The target is a fimbrial protein from Escherichia coli.

Target sequence: MMKKRFLLSLVAMSLFSGAASAAQNGQINFLGAVSNTTCDIAPSVNGSANNQVDLGITAPNGTGLAVPFSLKATNVQGCTGLTGKTAHVTWQGNLNNVGIENVGGSATDAYVSLKTVNGLSSAVQRVTSTNPSVDFNTDVLKNDGMKFTAQLAAKATEGDFVASTSYAVVYN

Starting minibinder sequence: SSSRPLYERDFDLRFRNPRTGRERSFRFRQRFRDPASADRQARQLARLLRRNPDGNAGVLQLSGNAEFPPETAR

Predicted starting complex, target first:
């Protein structure tokens, strides 16, 4: 069972890597080793720490405004040891071949187009299930962080869009 | 909003710096259309963070609406 695919060990009897806990609605617990870096990252919207992106209202078959957000250092001092390195951001959860899919809303087949702004690539990179990872120079963490836009793309069906997706940021 | 079944998963990612004993926790809840999607994400996160113990993880929540324009009020 505990082959090299695991990975992060978790505290106590909850040490089941990557498995949902049946006793707690699929709770998943990890315990891992931490390096000396203290560069903590959090989403920022409208200049404040916030993981809620309001996409606004979009006409059916229309495309909404591109809503900016960033993954920012919560304490820039913890990130100075990463100067000139690469931050690798991998998005996962509720992705399809065009972006973030609608999970909890009634706007059938609506999706969010998730794109980079200040990535390492000079071209805008679109995050999808087949291109889930994007790279940044960690120097951006000294300022506005790793910038993205989220843009609702609606289809014919009226309704709401409700979704979530997770990010993981690693450095080298 | 939607009455379709949703699967909720709680992620509790804990990391301890072995030199300083500092612990970092990332806790978030995420909804999925099916349990296989949640399991795939759990395996993917576990693999990535195992290889990168100084990594970070979290969740982004998104909401919006698709509404017809009010032209039907003509």
């Amino acid at each position: 069972m505990m082959k090299k695919r695991f990975l992060l060990s978790l505290v106590a009897m909850s040490l089941f890597s990557g498995a949902a806990s049946a006793a707690q609605n699929g709770q998943i617990n990890f315990l891992g080793a931490v390096s000396n870096t203290t560069c903590d990252i959090a989403p920022s919207v409208n200049g404040s720490a916030n993981n809620q992106v309001d996409l606004g209202i979009t006409a059916p078959n229309g495309t909404g405004l591109a809503v900016p957000f960033s993954l920012k250092a919560t304490n820039v001092q913890g990130c100075t040891g990463l100067t000139g390195k690469t931050a690798h951001v991998t998005w996962q959860g509720n992705l399809n071949n065009v972006g973030i899919e609608n999970v909890g809303g009634s706007a059938t087949d609506a999706y969010v187009s998730l794109k980079t702004v200040n990535g390492l690539s000079s071209a805008v990179q679109r995050v999808t299930s087949t291109n889930p990872s994007v790279d940044f120079n960690t120097d951006v963490l000294k300022n506005d962080g790793m910038k993205f836009t989220a843009q609702l793309a609606a289809k014919a069906t009226e309704g709401d869009f409700v979704a979530s997706t997770s990010y993981a940021v690693v450095y080298n | 909003s939607s009455s379709r079944p949703l699967y909720e998963r709680d992620f509790d990612l804990r990391f301890r710096n072995p030199r300083t004993g500092r612990e970092r926790s990332f806790r978030f809840r995420q909804r999925f259309r099916d349990p296989a999607s949640a399991d795939r994400q759990a395996r993917q996160l576990a693999r990535l963070l195992r290889r990168n113990p100084d990594g970070n993880a979290g969740v982004l929540q998104l909401s919006g609406n698709a509404e017809f324009p009010p032209e039907t009020a003509r």

All structures and binding changes described here are computational predictions, not experimental observations.

The R16H+Q30H variant is predicted to bind less tightly than the starting sequence, which remains the working design. In the binder's first strand, H16 loses the backbone hydrogen bonds R16 makes with target G32 and V34. In the second strand, H30 hydrogen-bonds to target S166 instead of S164, while binder Q41 loses its own bond to S166.

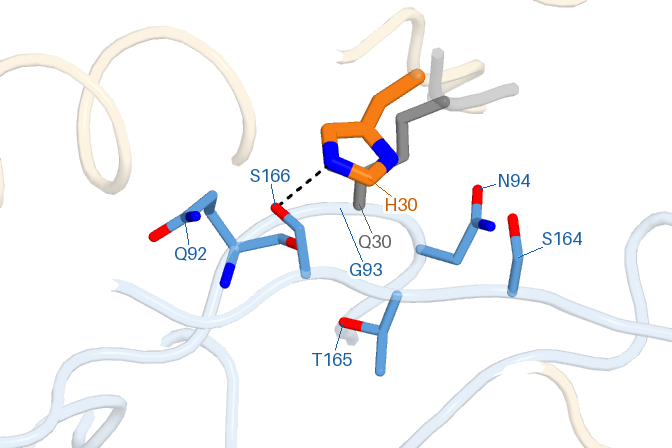
Q30H near target Q92, S164 and S166, with the old side chain gray, the new one orange and target residues blue. Only one of the repeated predictions is pictured each time, with dashes for its possible hydrogen bonds; a bond that most other predictions lack is treated as absent in the text.

For R24E+D54S+F68Y, predicted binding strength falls sharply. Binder R24 forms a salt bridge with target D40, and glutamate replaces that attraction with a like charge, a plausible cause. In the loops, S54 trades packing for a hydrogen bond to the target T37 backbone, and Y68 keeps the contacts of F68.

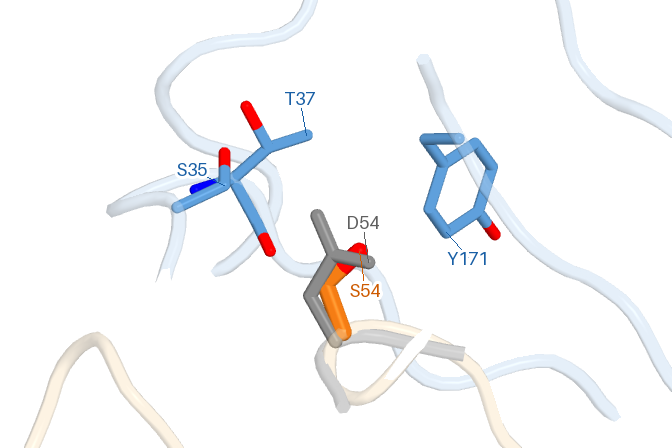
D54S beside target S35, T37 and Y171.

One would expect F32L+Q44W+N56D to bind about as tightly as the working design, which is retained. W44, on the binder's helix, adds packing against target T90, Q92 and A168, whereas third-strand D56 brings negative charge near target D40. These effects may offset each other in the shifted pose. Position 32 stays peripheral.

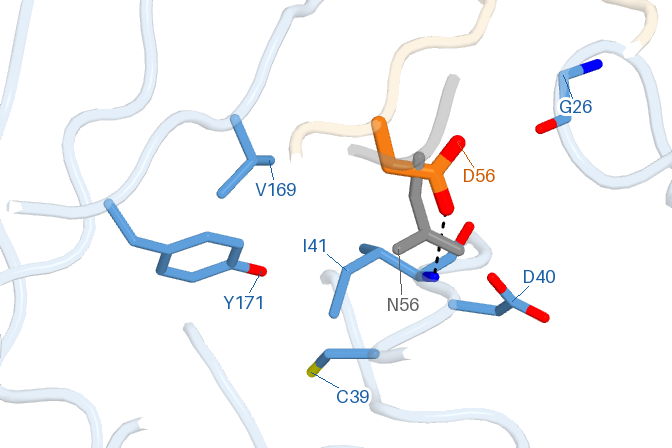
N56D beside target D40, I41 and V169.

Predicted affinity is reduced after L48G+R50F. Both mutations lie in the helix: G48 gives up packing on target V170, and F50 newly reaches target L31 as the pose shifts. Glycine may also destabilize the helix.

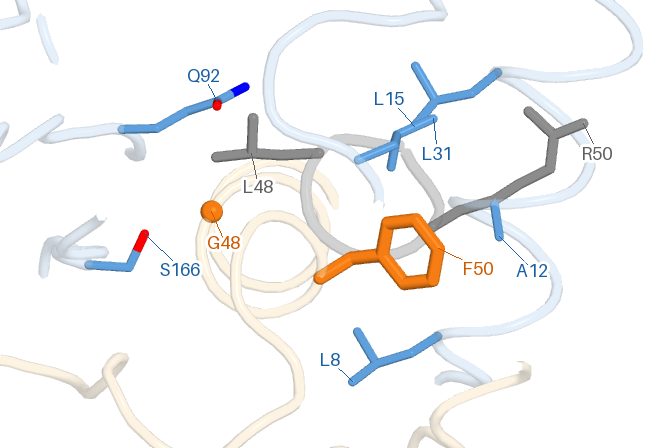
R50F and L48G with target L31, Q92 and S166, the old binder superposed on the new pose.

With F11P+D54N, the binder is expected to grip the target more loosely. P11 loses the packing of F11 on target I28, and neighboring backbone bonds to I28 disappear as the pose shifts. Proline lacks an amide hydrogen and probably disturbs this strand. N54 bonds to the target S35 backbone and contacts T38.

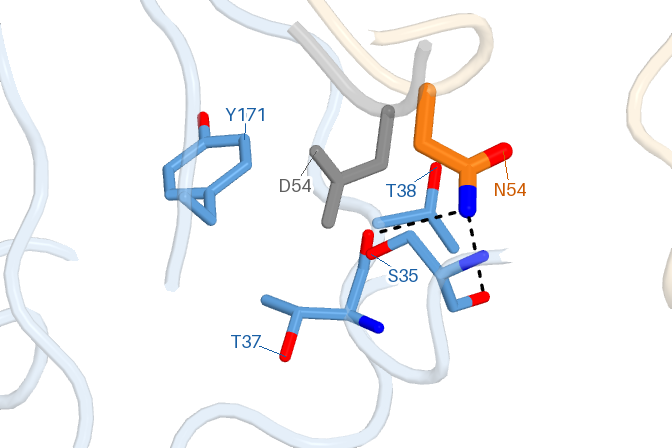
D54N beside target S35, T37 and T38.

The L13F+N17T+E67W variant is predicted to bind about as tightly as the working design and is not adopted. First-strand F13 and T17 give up contacts with target F30, V34 and S35. Loop residue W67 keeps its backbone pairing with target T58 and packs against E158 and G159 instead of I57, perhaps compensating.

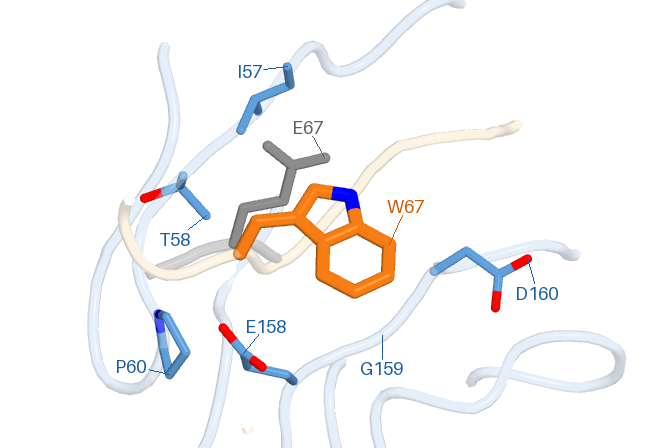
E67W among target I57, T58, E158 and G159.

For S37D+N65R+E67D, predicted binding strength grows, and this variant becomes the working design. At the end of the third strand, R65 preserves backbone pairing with target G56 and T58 and adds packing on I57. Its positive charge may suit nearby target D160. However, D67 sits near the like-charged target E158 and helical D37 makes no steady contact, so the source of the gain is uncertain.

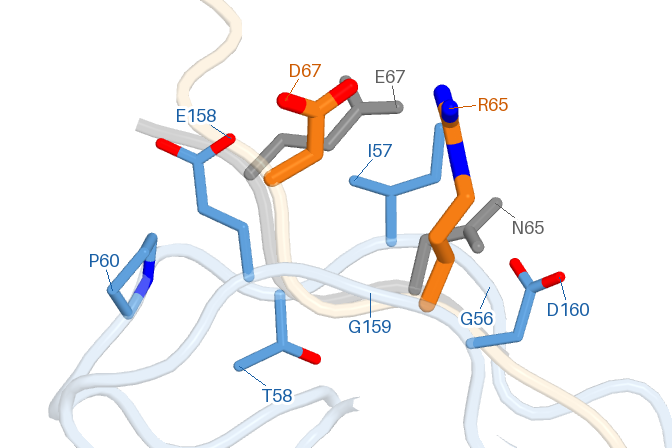
N65R and E67D near target I57, T58, E158 and D160.

One would expect L6R+N56S to bind far more weakly than the working design. R6, in the opening loop, adds a hydrogen bond to the target V103 backbone, while binder R33 stops packing there. S56 loses a bond to target C39 but retains I41 and V169. These modest changes do not readily explain so large a drop.

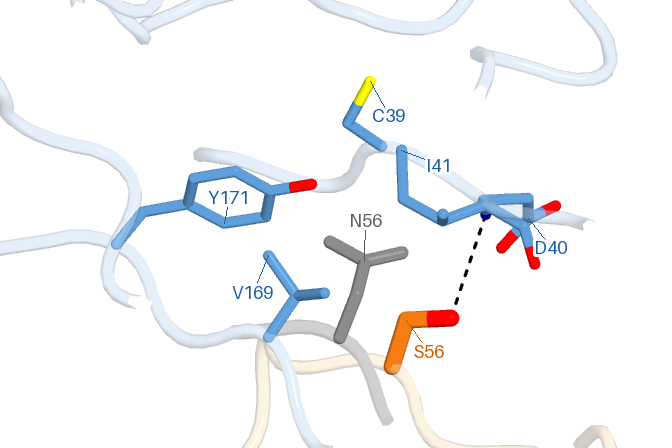
N56S beside target C39, I41 and V169.

Predicted affinity is greatly reduced after S2T+G58V, and no reliable pose emerges. Binder S2 has no steady target contact, whereas G58 pairs with the backbone of target Y167. A branched valine probably cannot fit where the third strand lies so close to the target.

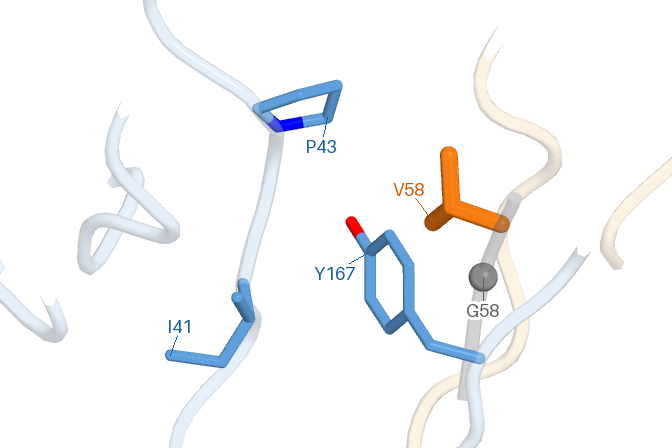
G58V with target I41, P43 and Y167.

With D54E+L60Y+R65D, the modelled grip is about the same, and the working design stands. Y60 extends the contacts of L60 in the pocket formed by target V53, F69 and W91, and hydrogen-bonds to the S44 and S70 backbones. E54 gains a bond to target T38. D65 loses packing on target I57 and D160, possibly cancelling these gains in the shifted pose.

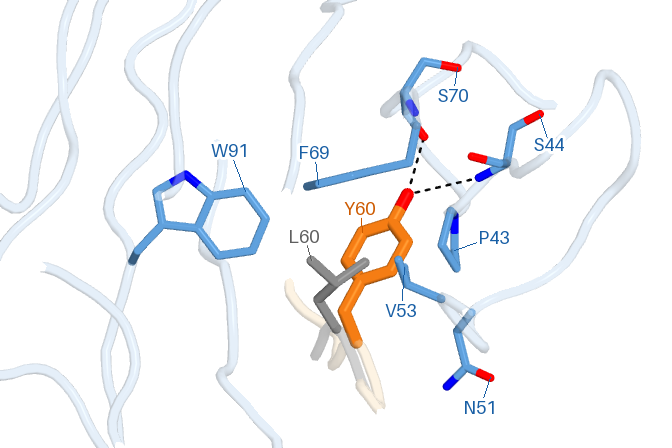
L60Y among target S44, V53, F69, S70 and W91.

The L13A+R19L+D54N variant is predicted to bind less tightly than the working design. Binder positions 13 and 19 have no steady target contact before or after. N54 again moves from target T37 to S35 and T38, and the pose shifts. The contacts offer no clear explanation.

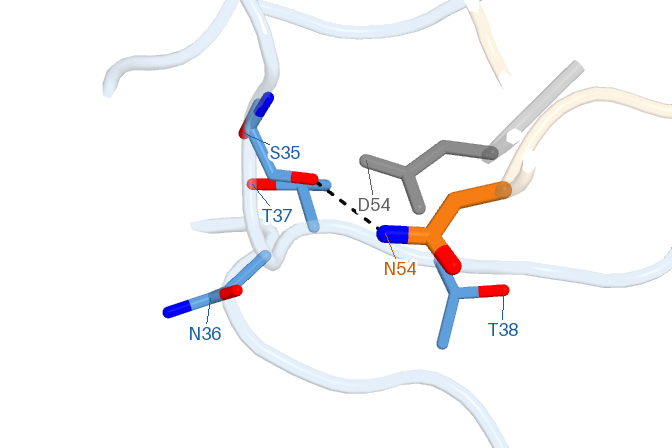
D54N near target S35, T37 and T38, the old binder superposed on the new pose.

For N52Y+L60W, predicted binding strength declines. Loop residue Y52 adds contact with target N172. W60 still occupies the pocket at target V53, F69 and W91, but lacks tyrosine's hydrogen bonds there. The shifted pose suggests that its wider ring may fit awkwardly.

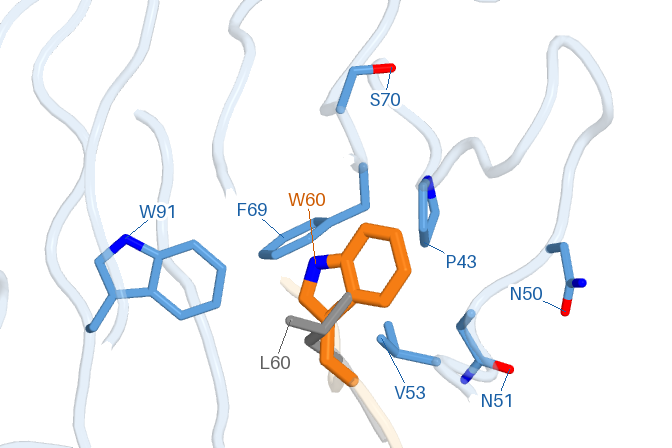
L60W among target N51, V53, F69 and W91.

One would expect R4Y+R33L+D67I to bind much more weakly than the working design. The binder adopts a different pose: Y4 pairs with target I28, L33 leaves target N102 and V103 for A168, and I67 leaves target T58 for V169. These hydrophobic loop replacements appear to disrupt the original strand alignment.

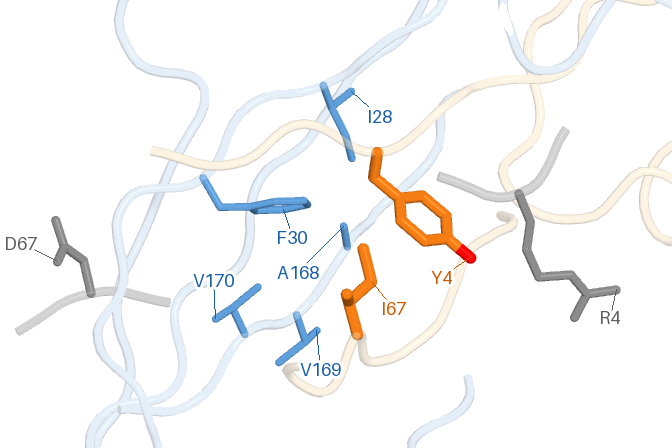
D67I and R4Y with target I28, A168, V169 and V170, the old binder superposed on the new pose.

Predicted affinity is much lower after F15Y+Q30Y+Q61G. Y15 has no steady target contact, while Y30 adds bonds to target Q92 and S166. G61 retains backbone pairing but loses side-chain packing on target N51 and Q52. The pose shifts and binder V59 releases target N51, suggesting that glycine loosens the third strand.

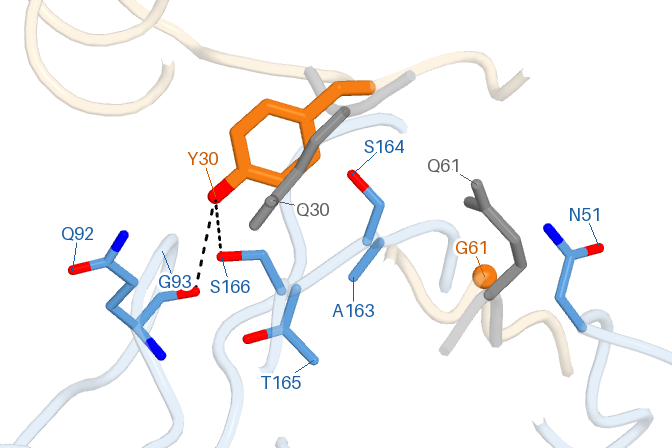
Q30Y and Q61G with target N51, Q92 and S166.

With N56S+F68L, the binder is expected to grip more tightly, and this variant becomes the working design. S56 keeps its packing on target I41 and pairing with V169, while L68 withdraws from target P60 and E158. Neither gains a firm contact, but binder R9 and D10 engage target G26 and I28, which may explain the improvement. Since N56S also appears alongside L6R, its effect evidently depends on context or is outweighed by its partner.

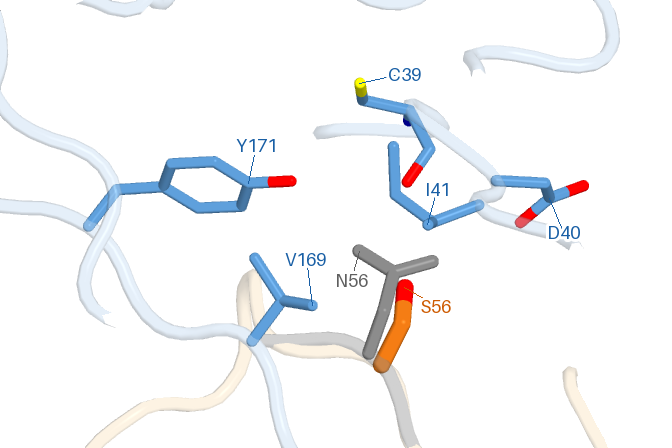
N56S near target C39, D40, I41 and V169.

The F11Q+R31I+G55A variant is predicted to bind far less tightly than the working design. Q11 loses packing on target I28, and binder R9 and D10 release target G26 as the pose shifts. Together with F11P, this suggests a preference for a large hydrophobic residue here. Second-strand I31 moves from target N94 to V103 and S164, and A55 remains peripheral.

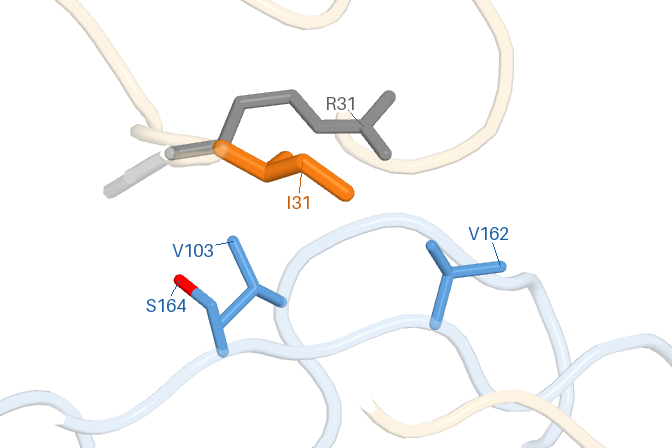
R31I near target V103, V162 and S164.

For P53V+Q61S+R65L, predicted binding strength drops steeply. Loop residue V53 only grazes target V34 and S35, against which proline packs. S61, like G61, loses packing on target N51 and Q52. L65 adds nonpolar contact but removes the positive charge near target D160. The recurring loss at position 61 is a plausible contributor.

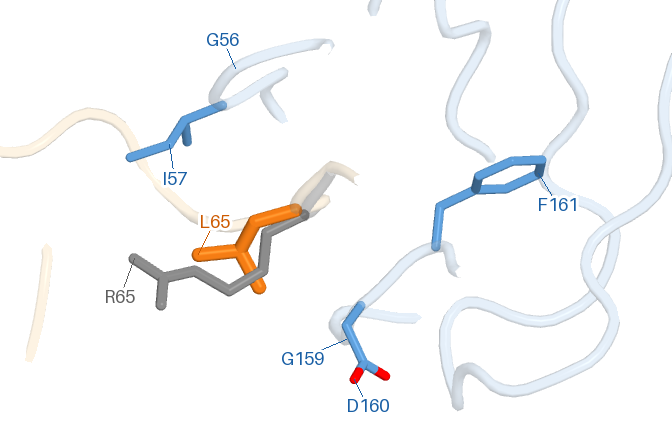
R65L beside target I57, G159 and D160.

One would expect F28L+R43Q+R50D to bind far more weakly than the working design. Second-strand L28 largely loses contact with target S166, and binder R9 and D10 release target G26. Helix positions 43 and 50 make no steady target contact, so any effect of theirs is probably indirect, through charge or folding.

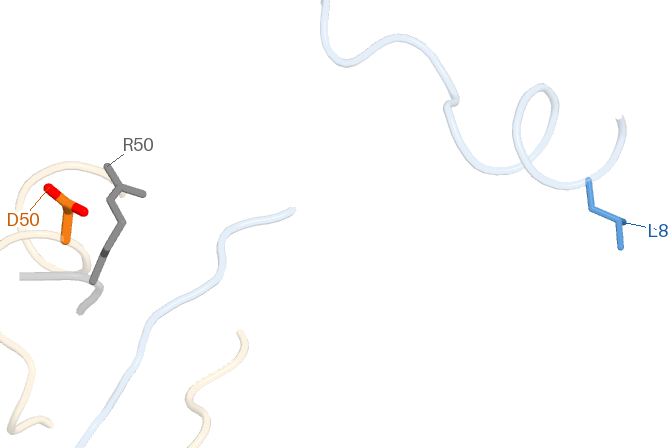
R50D with target L8.

The best design overall carries S37D+N56S+N65R+E67D+F68L. It has a confidently modelled interface and is predicted to bind far more tightly than the starting design.

Final sequence: SSSRPLYERDFDLRFRNPRTGRERSFRFRQRFRDPADADRQARQLARLLRRNPDGSAGVLQLSGRADLPPETAR

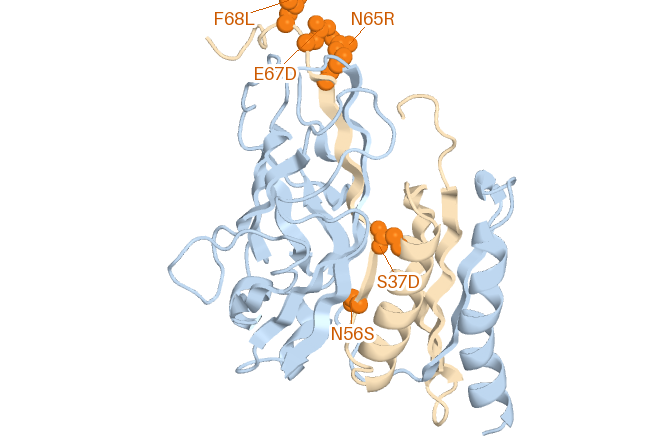
The final complex, with the target pale blue, the binder pale orange and the changed side chains as orange spheres.

The predictions favor a binder that pairs backbone to backbone with the target. Binder residues 56–67 run between target V169–G159 on one side and N51–T58 on the other, while residues 10–16 pair with target G26–G32. Along the third strand, they favor glycine at 58, glutamine at 61 against target N51 and Q52, and hydrophobic residues at 60 and 62. Leucine, or possibly tyrosine, suits the target F69/W91 pocket at 60, and L62, never varied, packs on target L55, I100 and V112. Elsewhere, the favored design keeps F11 on target I28, F28 on S166, P53 on V34, R24 opposite D40 and R65 near D160.

The predictions argue against bulk at binder position 58, tryptophan at 60, small residues at 61, proline or glutamine at 11, and negative charge at 24. Because every variant combines mutations, these preferences remain inferences.